# Nanobody edits against a ketosteroid isomerase-like protein

The target was a ketosteroid isomerase-like protein from Mucilaginibacter.

Target sequence: MTNKEIIAQVIEAFDNSDGATITSHMTDDVEWHMLGDQVYSGIETVKKFFNDNQDMKVTSSLKNHIIADGDTIVVNGEITCTISNGDLCNMYYCDIYELENFRIKKLTSYIVDKKG

Starting nanobody, numbered sequentially along the chain: DVQLVESGGGLVQPGGSLRLSCAASGRTFSLYSYGWFRQAPGKAREFVVAINYNGKTKDAVSLEGRFTISRDNAKNTVYLQINSLRPEDTAVYYCASLGLFISKVLDEEEDYAYWGQGTLVTVSS

Computed backbone of the complex, before any changes:
Amino acid sequence: MTNKEIIAQVIEAFDNSDGATITSHMTDDVEWHMLGDQVYSGIETVKKFFNDNQDMKVTSSLKNHIIADGDTIVVNGEITCTISNGDLCNMYYCDIYELENFRIKKLTSYIVDKKG
Amino acid sequence: DVQLVESGGGLVQPGGSLRLSCAASGRTFSLYSYGWFRQAPGKAREFVVAINYNGKTKDAVSLEGRFTISRDNAKNTVYLQINSLRPEDTAVYYCASLGLFISKVLDEEEDYAYWGQGTLVTVSS
């Protein structure tokens, strides 16, 4: 599979809240940089993030671009999710995936609230 | 990037009630979970109560249900209602937040990423 095909599977797994599939494509020393928030370092910390985020459901997902250049894949798009108190979240995102040997070594996430 | 500012502390009589506020700045307030901690003079900071972004709560059993957390997403504000105040409730009260998207109700200080400066509550004898 190409890096672009791997990331296509990963972004579908994000839409389905499938943390197991997402982390199966990551290196043991992965870093997830959620800009303006936290850095999650190491695969066990990323797994804990997905375990601690069990109530958010993606209800709409639009993938505007998937751009590949070697080991770097950029995905931007828009999502709508629900949380269990009935509130909706609407976001723009841009995610930069950096792969090493067909696994995600670093993910950088830019998240912008649509409600602005 | 969450900034938290507590208010509403002050001097109160035993048996009274007090409501603390925590103003959160950030565009995604509704996607954060919050907690209150307190630190009495000479003691470690301790968990009081938390609310996740789903509205689920957890409180410290030792506080006997006297502490109630709520949130108002329209105002980007978290509240702590303290009832039946006792002199041992004298402490600096801190508002804290977990990282973005974390929905589990967590009660450990090291789980919390963002902290306010605290507000002092003094219960006179």

All structures and binding outcomes described here are computed predictions, unsupported by experimental measurement.

## Y32K and L100S

The mutant combining Y32K in CDR1 with L100S in CDR3 was strongly disfavored by the calculation. In the parent sequence, Tyr32 hydrogen-bonded to target Asp37, while Leu100 lay against target Met34 and Asp37 and formed a backbone hydrogen bond with the latter. The mutant could not be placed reliably. Lysine might have complemented the aspartate, but serine offers little to replace leucine's hydrophobic surface; either edit could have been responsible.

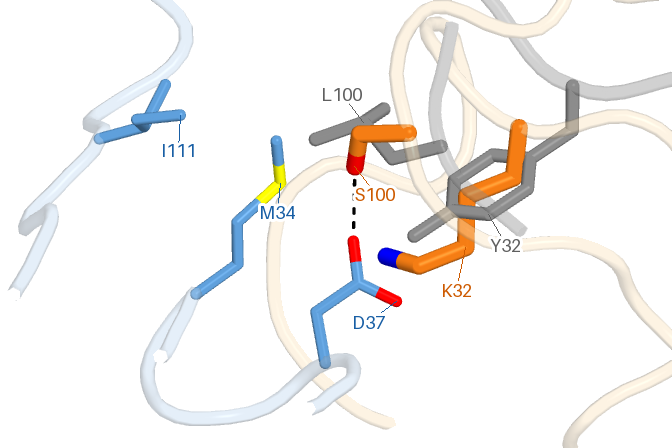
L100S and Y32K near target Met34, Asp37 and Ile111, with old side chains in gray, new ones in orange and target residues in blue. Here and below, any dashes link polar atoms that lie close in one sampled model; the text follows the consensus of the predictions, so the two can differ.

## Y53H and S103M

Together, Y53H in CDR2 and S103M in CDR3 were predicted to be deleterious. Tyr53 had hydrogen-bonded to target Asn53 and rested against target Ile83. Ser103 had hydrogen-bonded to the backbone of target Asp52 and Gln54, where a helix gives way to a loop. No dependable binding mode emerged. Methionine lacks serine's hydroxyl and histidine has less reach than tyrosine, so both were plausible liabilities.

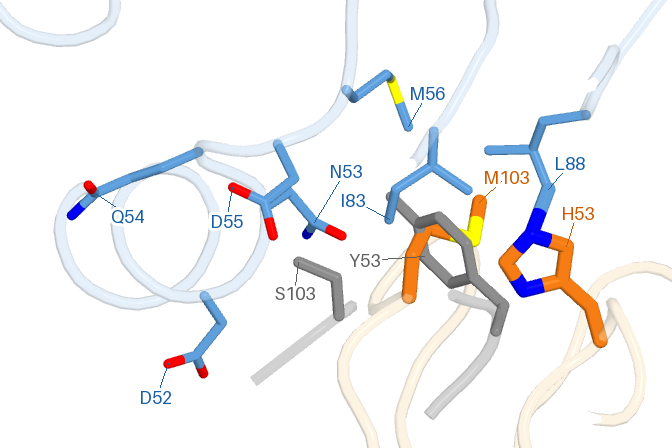
S103M and Y53H beside target Asp52, Asn53, Gln54, Asp55 and Ile83.

## T28M and K104N

T28M in CDR1, paired with K104N in CDR3, was expected to enhance affinity greatly. Thr28 had contacted target Asp113, and the longer methionine also reached target Ile111. Asn104 gave up the lysine's salt bridge to target Asp52 but kept its backbone hydrogen bond and close contact there, adding hydrogen bonds to the backbone of target Asn51 and Gln54. Binder Ser103 also gained a bond to the backbone of target Asp55. Added hydrophobic contact and backbone recognition may both have contributed. This mutant became the parent sequence.

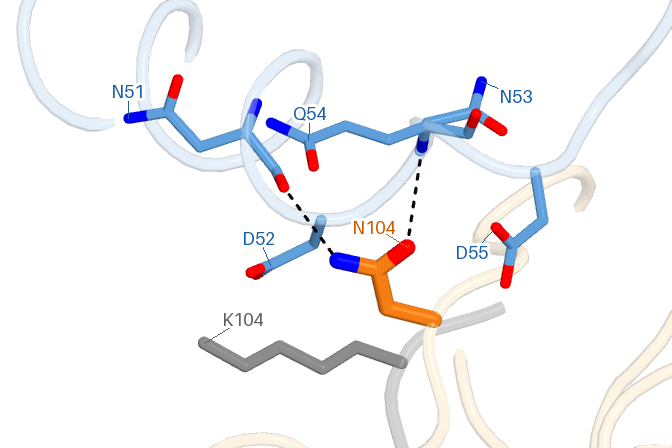
K104N alongside the target segment from Asn51 to Asp55.

## Y53R and K56R

With the CDR2 edits Y53R and K56R, the mutant underperformed in silico by a wide margin. Arg53 retained the tyrosine's contact with target Ile83 and added a hydrogen bond to target Asn53 and a salt bridge to target Asp55. Lys56 had only grazed that aspartate, and Arg56 found no stable partner. Meanwhile, binder Ser103 lost its hold on target Gln54 and Asp55, bonding instead to the backbone of target Asp52. The new salt bridge may have come at the expense of CDR3's fit to this loop.

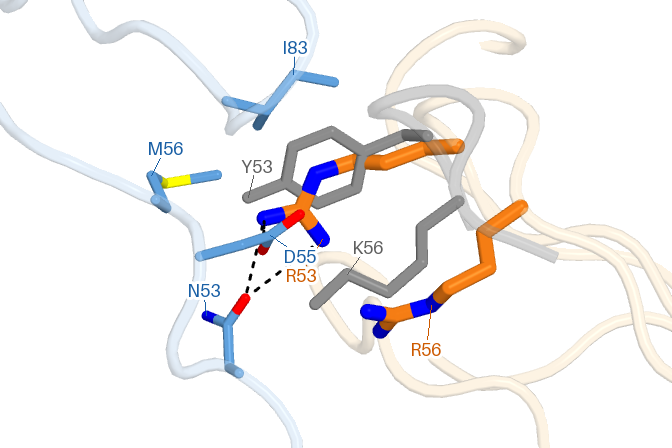
Y53R and K56R near target Asn53, Asp55, Met56 and Ile83.

## R27N and Y114R

The calculation disfavored the pairing of R27N in CDR1 with Y114R in CDR3. Arg27 had brushed target Val112 and Asp113, whereas asparagine made no lasting contact. Tyr114 had hydrogen-bonded to target Asp37 and Gln38, but arginine bonded only to the backbone of target Gly36 and Asp37, without forming a salt bridge. Binder Ala113 also lost contact with target Gln38. A looser grip on this strand was one possible cause, and the loss of Arg27 another.

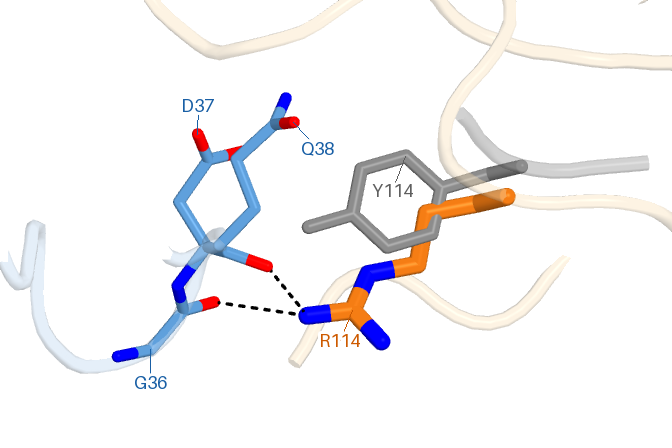
Y114R next to target Gly36, Asp37 and Gln38.

## N54D and D111K

N54D in CDR2 and D111K in CDR3 were jointly expected to hurt substantially. Asn54 had hydrogen-bonded to the backbone of target Asp55. Its replacement engaged target Ile83, Ser84 and Asn85 but put a negative charge close to Asp55, while binder Ser103 lost its contacts with target Gln54 and Asp55. At binder position 111, lysine exchanged a salt bridge with target Lys48 for one with target Asp52, relieving a like-charge approach. Repulsion at Asp55 offered a reasonable explanation, although the edits were not separated.

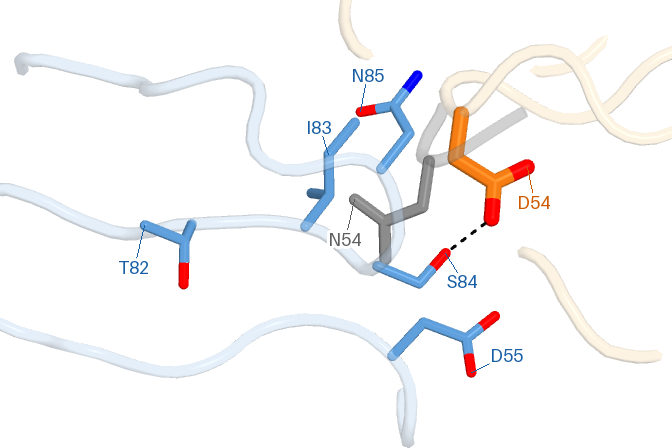
N54D among target Asp55, Thr82, Ile83, Ser84 and Asn85.

## M28L and L100R

Introducing M28L in CDR1 and L100R in CDR3 was predicted to be highly deleterious. Met28 had lain against target Ile111 and Asp113, and Leu100 against target Met34 and Asp37. The mutant's orientation was too uncertain to assign contacts. Like the earlier serine, arginine removed a hydrophobic side chain beside the target's methionine, suggesting that this site preferred nonpolar contact despite the nearby acid. Neither substitution of Leu100 was examined alone, however.

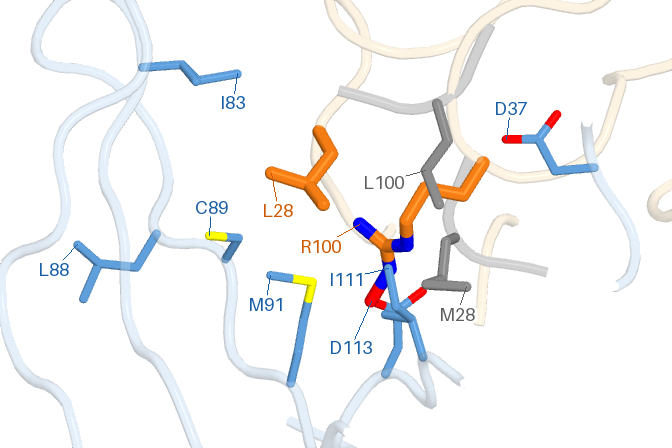
L100R and M28L near target Asp37, Met91, Ile111 and Asp113.

## N54T

The single CDR2 edit N54T was predicted to be beneficial. Threonine gave up the asparagine's hydrogen bond to the backbone of target Asp55 and only skimmed that residue and target Thr82, Ile83 and Ser84. Elsewhere, framework Asn73 gained a hydrogen bond to target Ser84, and binder Ser103 gained contact with target Met56 while losing its bond to target Gln54. The benefit therefore seemed indirect, with a compact, uncharged residue perhaps letting its neighbors settle. N54T was carried into the parent sequence.

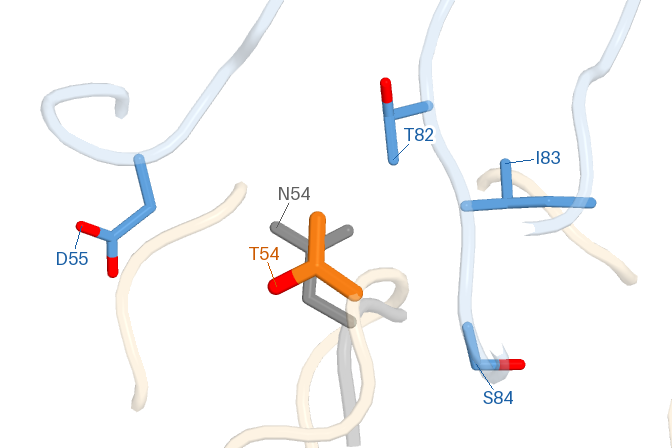
N54T beside target Asp55, Thr82, Ile83 and Ser84.

## R27S

On its own, R27S in CDR1 was expected to reduce affinity sharply. In this parent sequence, Arg27 hydrogen-bonded to the backbone of target Ile111, whereas serine made no persistent contact. The losses spread: binder Leu31 left target Met91, binder Tyr53 lost its backbone hydrogen bond with target Ser84, and binder Lys56 lost its salt bridge with target Asp55. The long arginine may have helped position the nanobody as a whole, consistent with the earlier mutant carrying R27N.

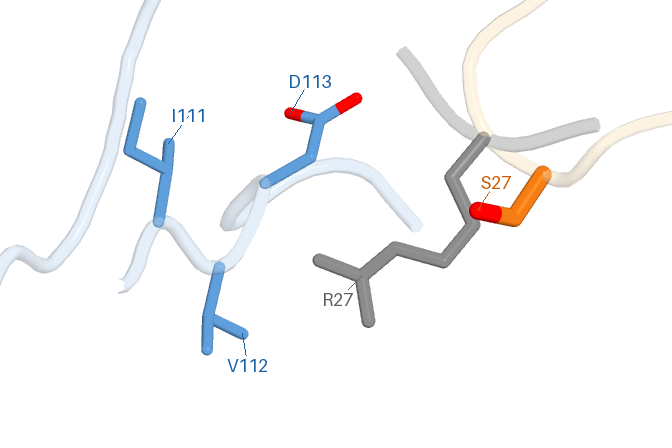
R27S facing target Ile111, Val112 and Asp113.

## N52L and T54F

The CDR2 combination of N52L and T54F fell far behind the parent sequence in silico. Binder Asn52 and Thr54 had both made only glancing contact with target Asp55, with Thr54 also near target Thr82, Ile83 and Ser84. No trustworthy complex was obtained. The bulkier hydrophobic side chains may have crowded this largely polar edge, though there were no contacts from which to confirm it.

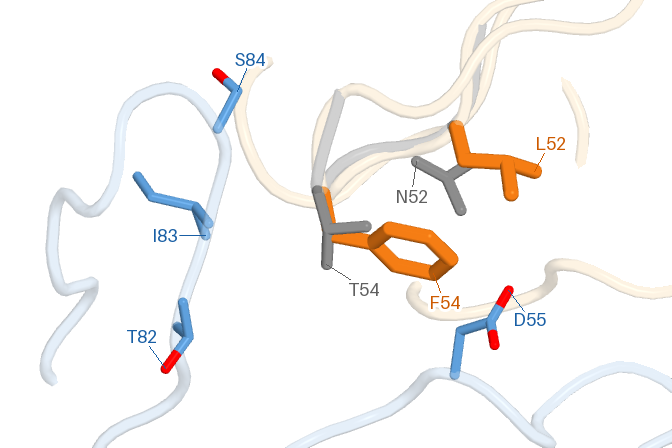
T54F and N52L, with the mutant superimposed on the earlier design's pose, near target Asp55, Thr82, Ile83 and Ser84.

## N52A and T54V

N52A and T54V, also in CDR2, together outperformed the parent sequence in silico. Alanine relinquished the asparagine's marginal contact with target Asp55, while valine, similar to threonine in shape, settled against that residue. Binder Tyr53 gained a hydrogen bond to target Asn53 but left target Ile83, and binder Met28 left target Met91. Binder Phe101 gained contact with target Phe49, and binder Ser103 bonded to target Asp55 itself in place of its backbone. Small side chains may have allowed a better overall fit. Both edits joined the parent sequence.

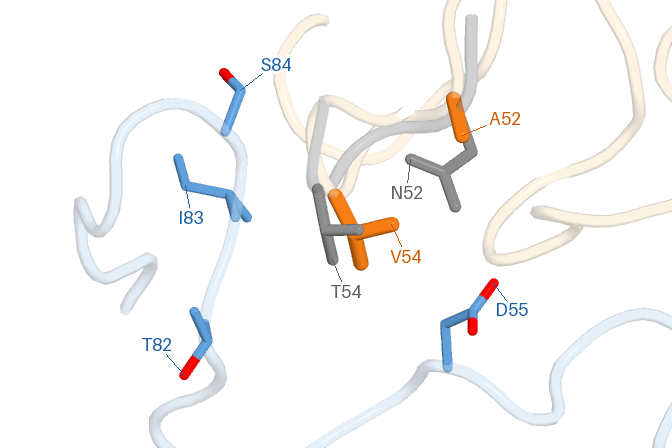
T54V and N52A near target Asp55, Thr82, Ile83 and Ser84.

## Y53K and F101I

A mutant bearing Y53K in CDR2 and F101I in CDR3 was heavily disfavored by the calculation. Tyr53 had hydrogen-bonded to target Asn53 and the backbone of target Ser84. Phe101 had occupied a hydrophobic cluster formed by target Phe49, Met56, Met91 and Ile111. The mutant's placement remained unresolved. Isoleucine probably filled that cluster less well than an aromatic ring, but losing the tyrosine may also have mattered.

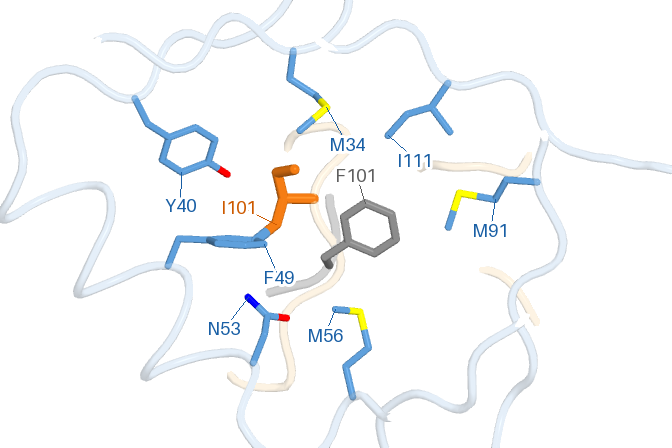
F101I surrounded by target Met34, Tyr40, Phe49, Met56, Met91 and Ile111.

## M28L and N104K

M28L in CDR1, combined with the CDR3 reversion N104K, was expected to hurt considerably. Leucine kept the methionine's contacts with target Ile111 and Asp113 but not Val112. Lysine preserved the backbone hydrogen bond and contact with target Asp52, yet lost the bond to the backbone of target Asn51 and did not restore the original salt bridge. Binder Asn73, Ser103 and Val105 also shed contacts. The result supported the pairing of Met28 and Asn104 without showing which mattered more.

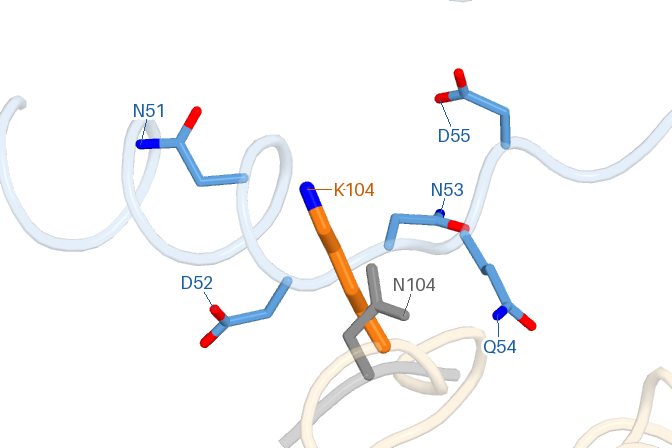
N104K alongside the target segment from Asn51 to Asp55.

## V54I and Y114D

For V54I in CDR2 with Y114D in CDR3, the calculation predicted a large reduction in affinity. Isoleucine rested against target Asp55 as valine had. Aspartate, however, lost the tyrosine's hydrogen bonds to target Asp37 and Gln38 and found no steady replacement. Binder Tyr32 also stopped lying against target Asp37, as did binder Ser103 against target Asp55. Substituting an acid near Asp37 seemed the likelier cause, although isoleucine's extra bulk could not be excluded.

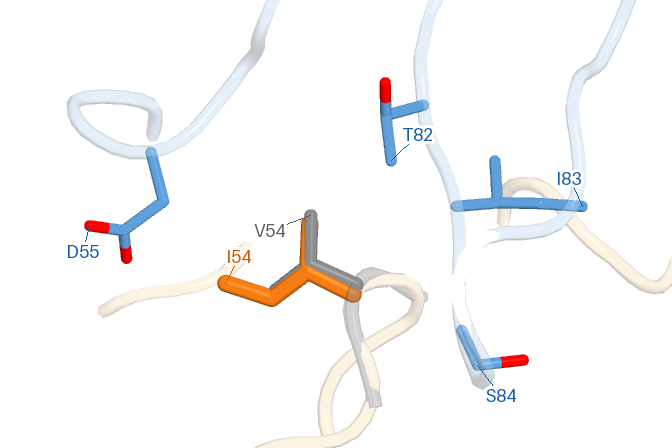
V54I beside target Asp55, Thr82, Ile83 and Ser84.

## S103K

The lone CDR3 edit S103K was predicted to be severely deleterious. Ser103 had shared a backbone hydrogen bond with target Asp52 and sat against target Asp55, hydrogen-bonding to it. Despite these nearby acids, lysine yielded no credible pose. Together with the earlier mutant carrying S103M, this suggested a site suited to a small hydroxyl side chain, with little room for a long one.

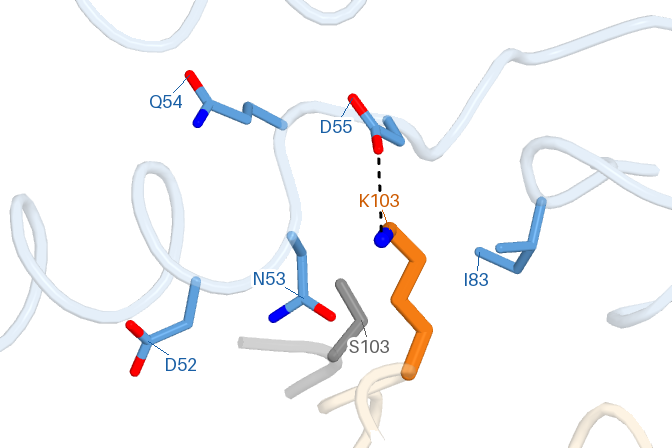
S103K near target Asp52, Asn53, Gln54, Asp55 and Ile83.

## The resulting design and the target's preferences

The best design carried T28M, N52A, N54V and K104N. It far outperformed the starting nanobody in silico, and its interface was predicted with confidence.

Final sequence: DVQLVESGGGLVQPGGSLRLSCAASGRMFSLYSYGWFRQAPGKAREFVVAIAYVGKTKDAVSLEGRFTISRDNAKNTVYLQINSLRPEDTAVYYCASLGLFISNVLDEEEDYAYWGQGTLVTVSS

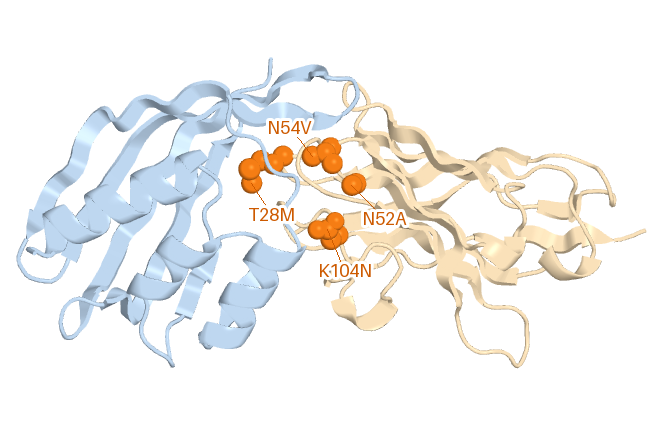
The whole final complex, with the target in pale blue, the binder in pale orange and side chains that differ from the start as orange spheres.

The predictions favored a hydrophobic center with closely fitted polar contacts around it. On the binder, this meant aromatic Phe101 against target Phe49, Met56, Met91 and Ile111, flanked by nonpolar Leu100 at target Met34 and Ile102 at target Phe49. Small Ser103 and neutral Asn104 hydrogen-bonded along the target's Asn51 to Asp55 segment. Long Arg27 and flexible Met28 suited the strand around target Ile111, while Tyr32 and Tyr114 engaged target Asp37. In CDR2, Tyr53 was favored between small, uncharged residues at positions 52 and 54.

The calculation most directly disfavored shortening binder Arg27 to serine and replacing binder Ser103 with lysine. Paired edits also argued, less conclusively, against bulk at binder positions 52 and 54, acids near target Asp37 or Asp55, and the loss of Leu100 or Phe101. Although the target's surface was acidic, no mutant that introduced a positive charge was favored, even when it formed a new salt bridge.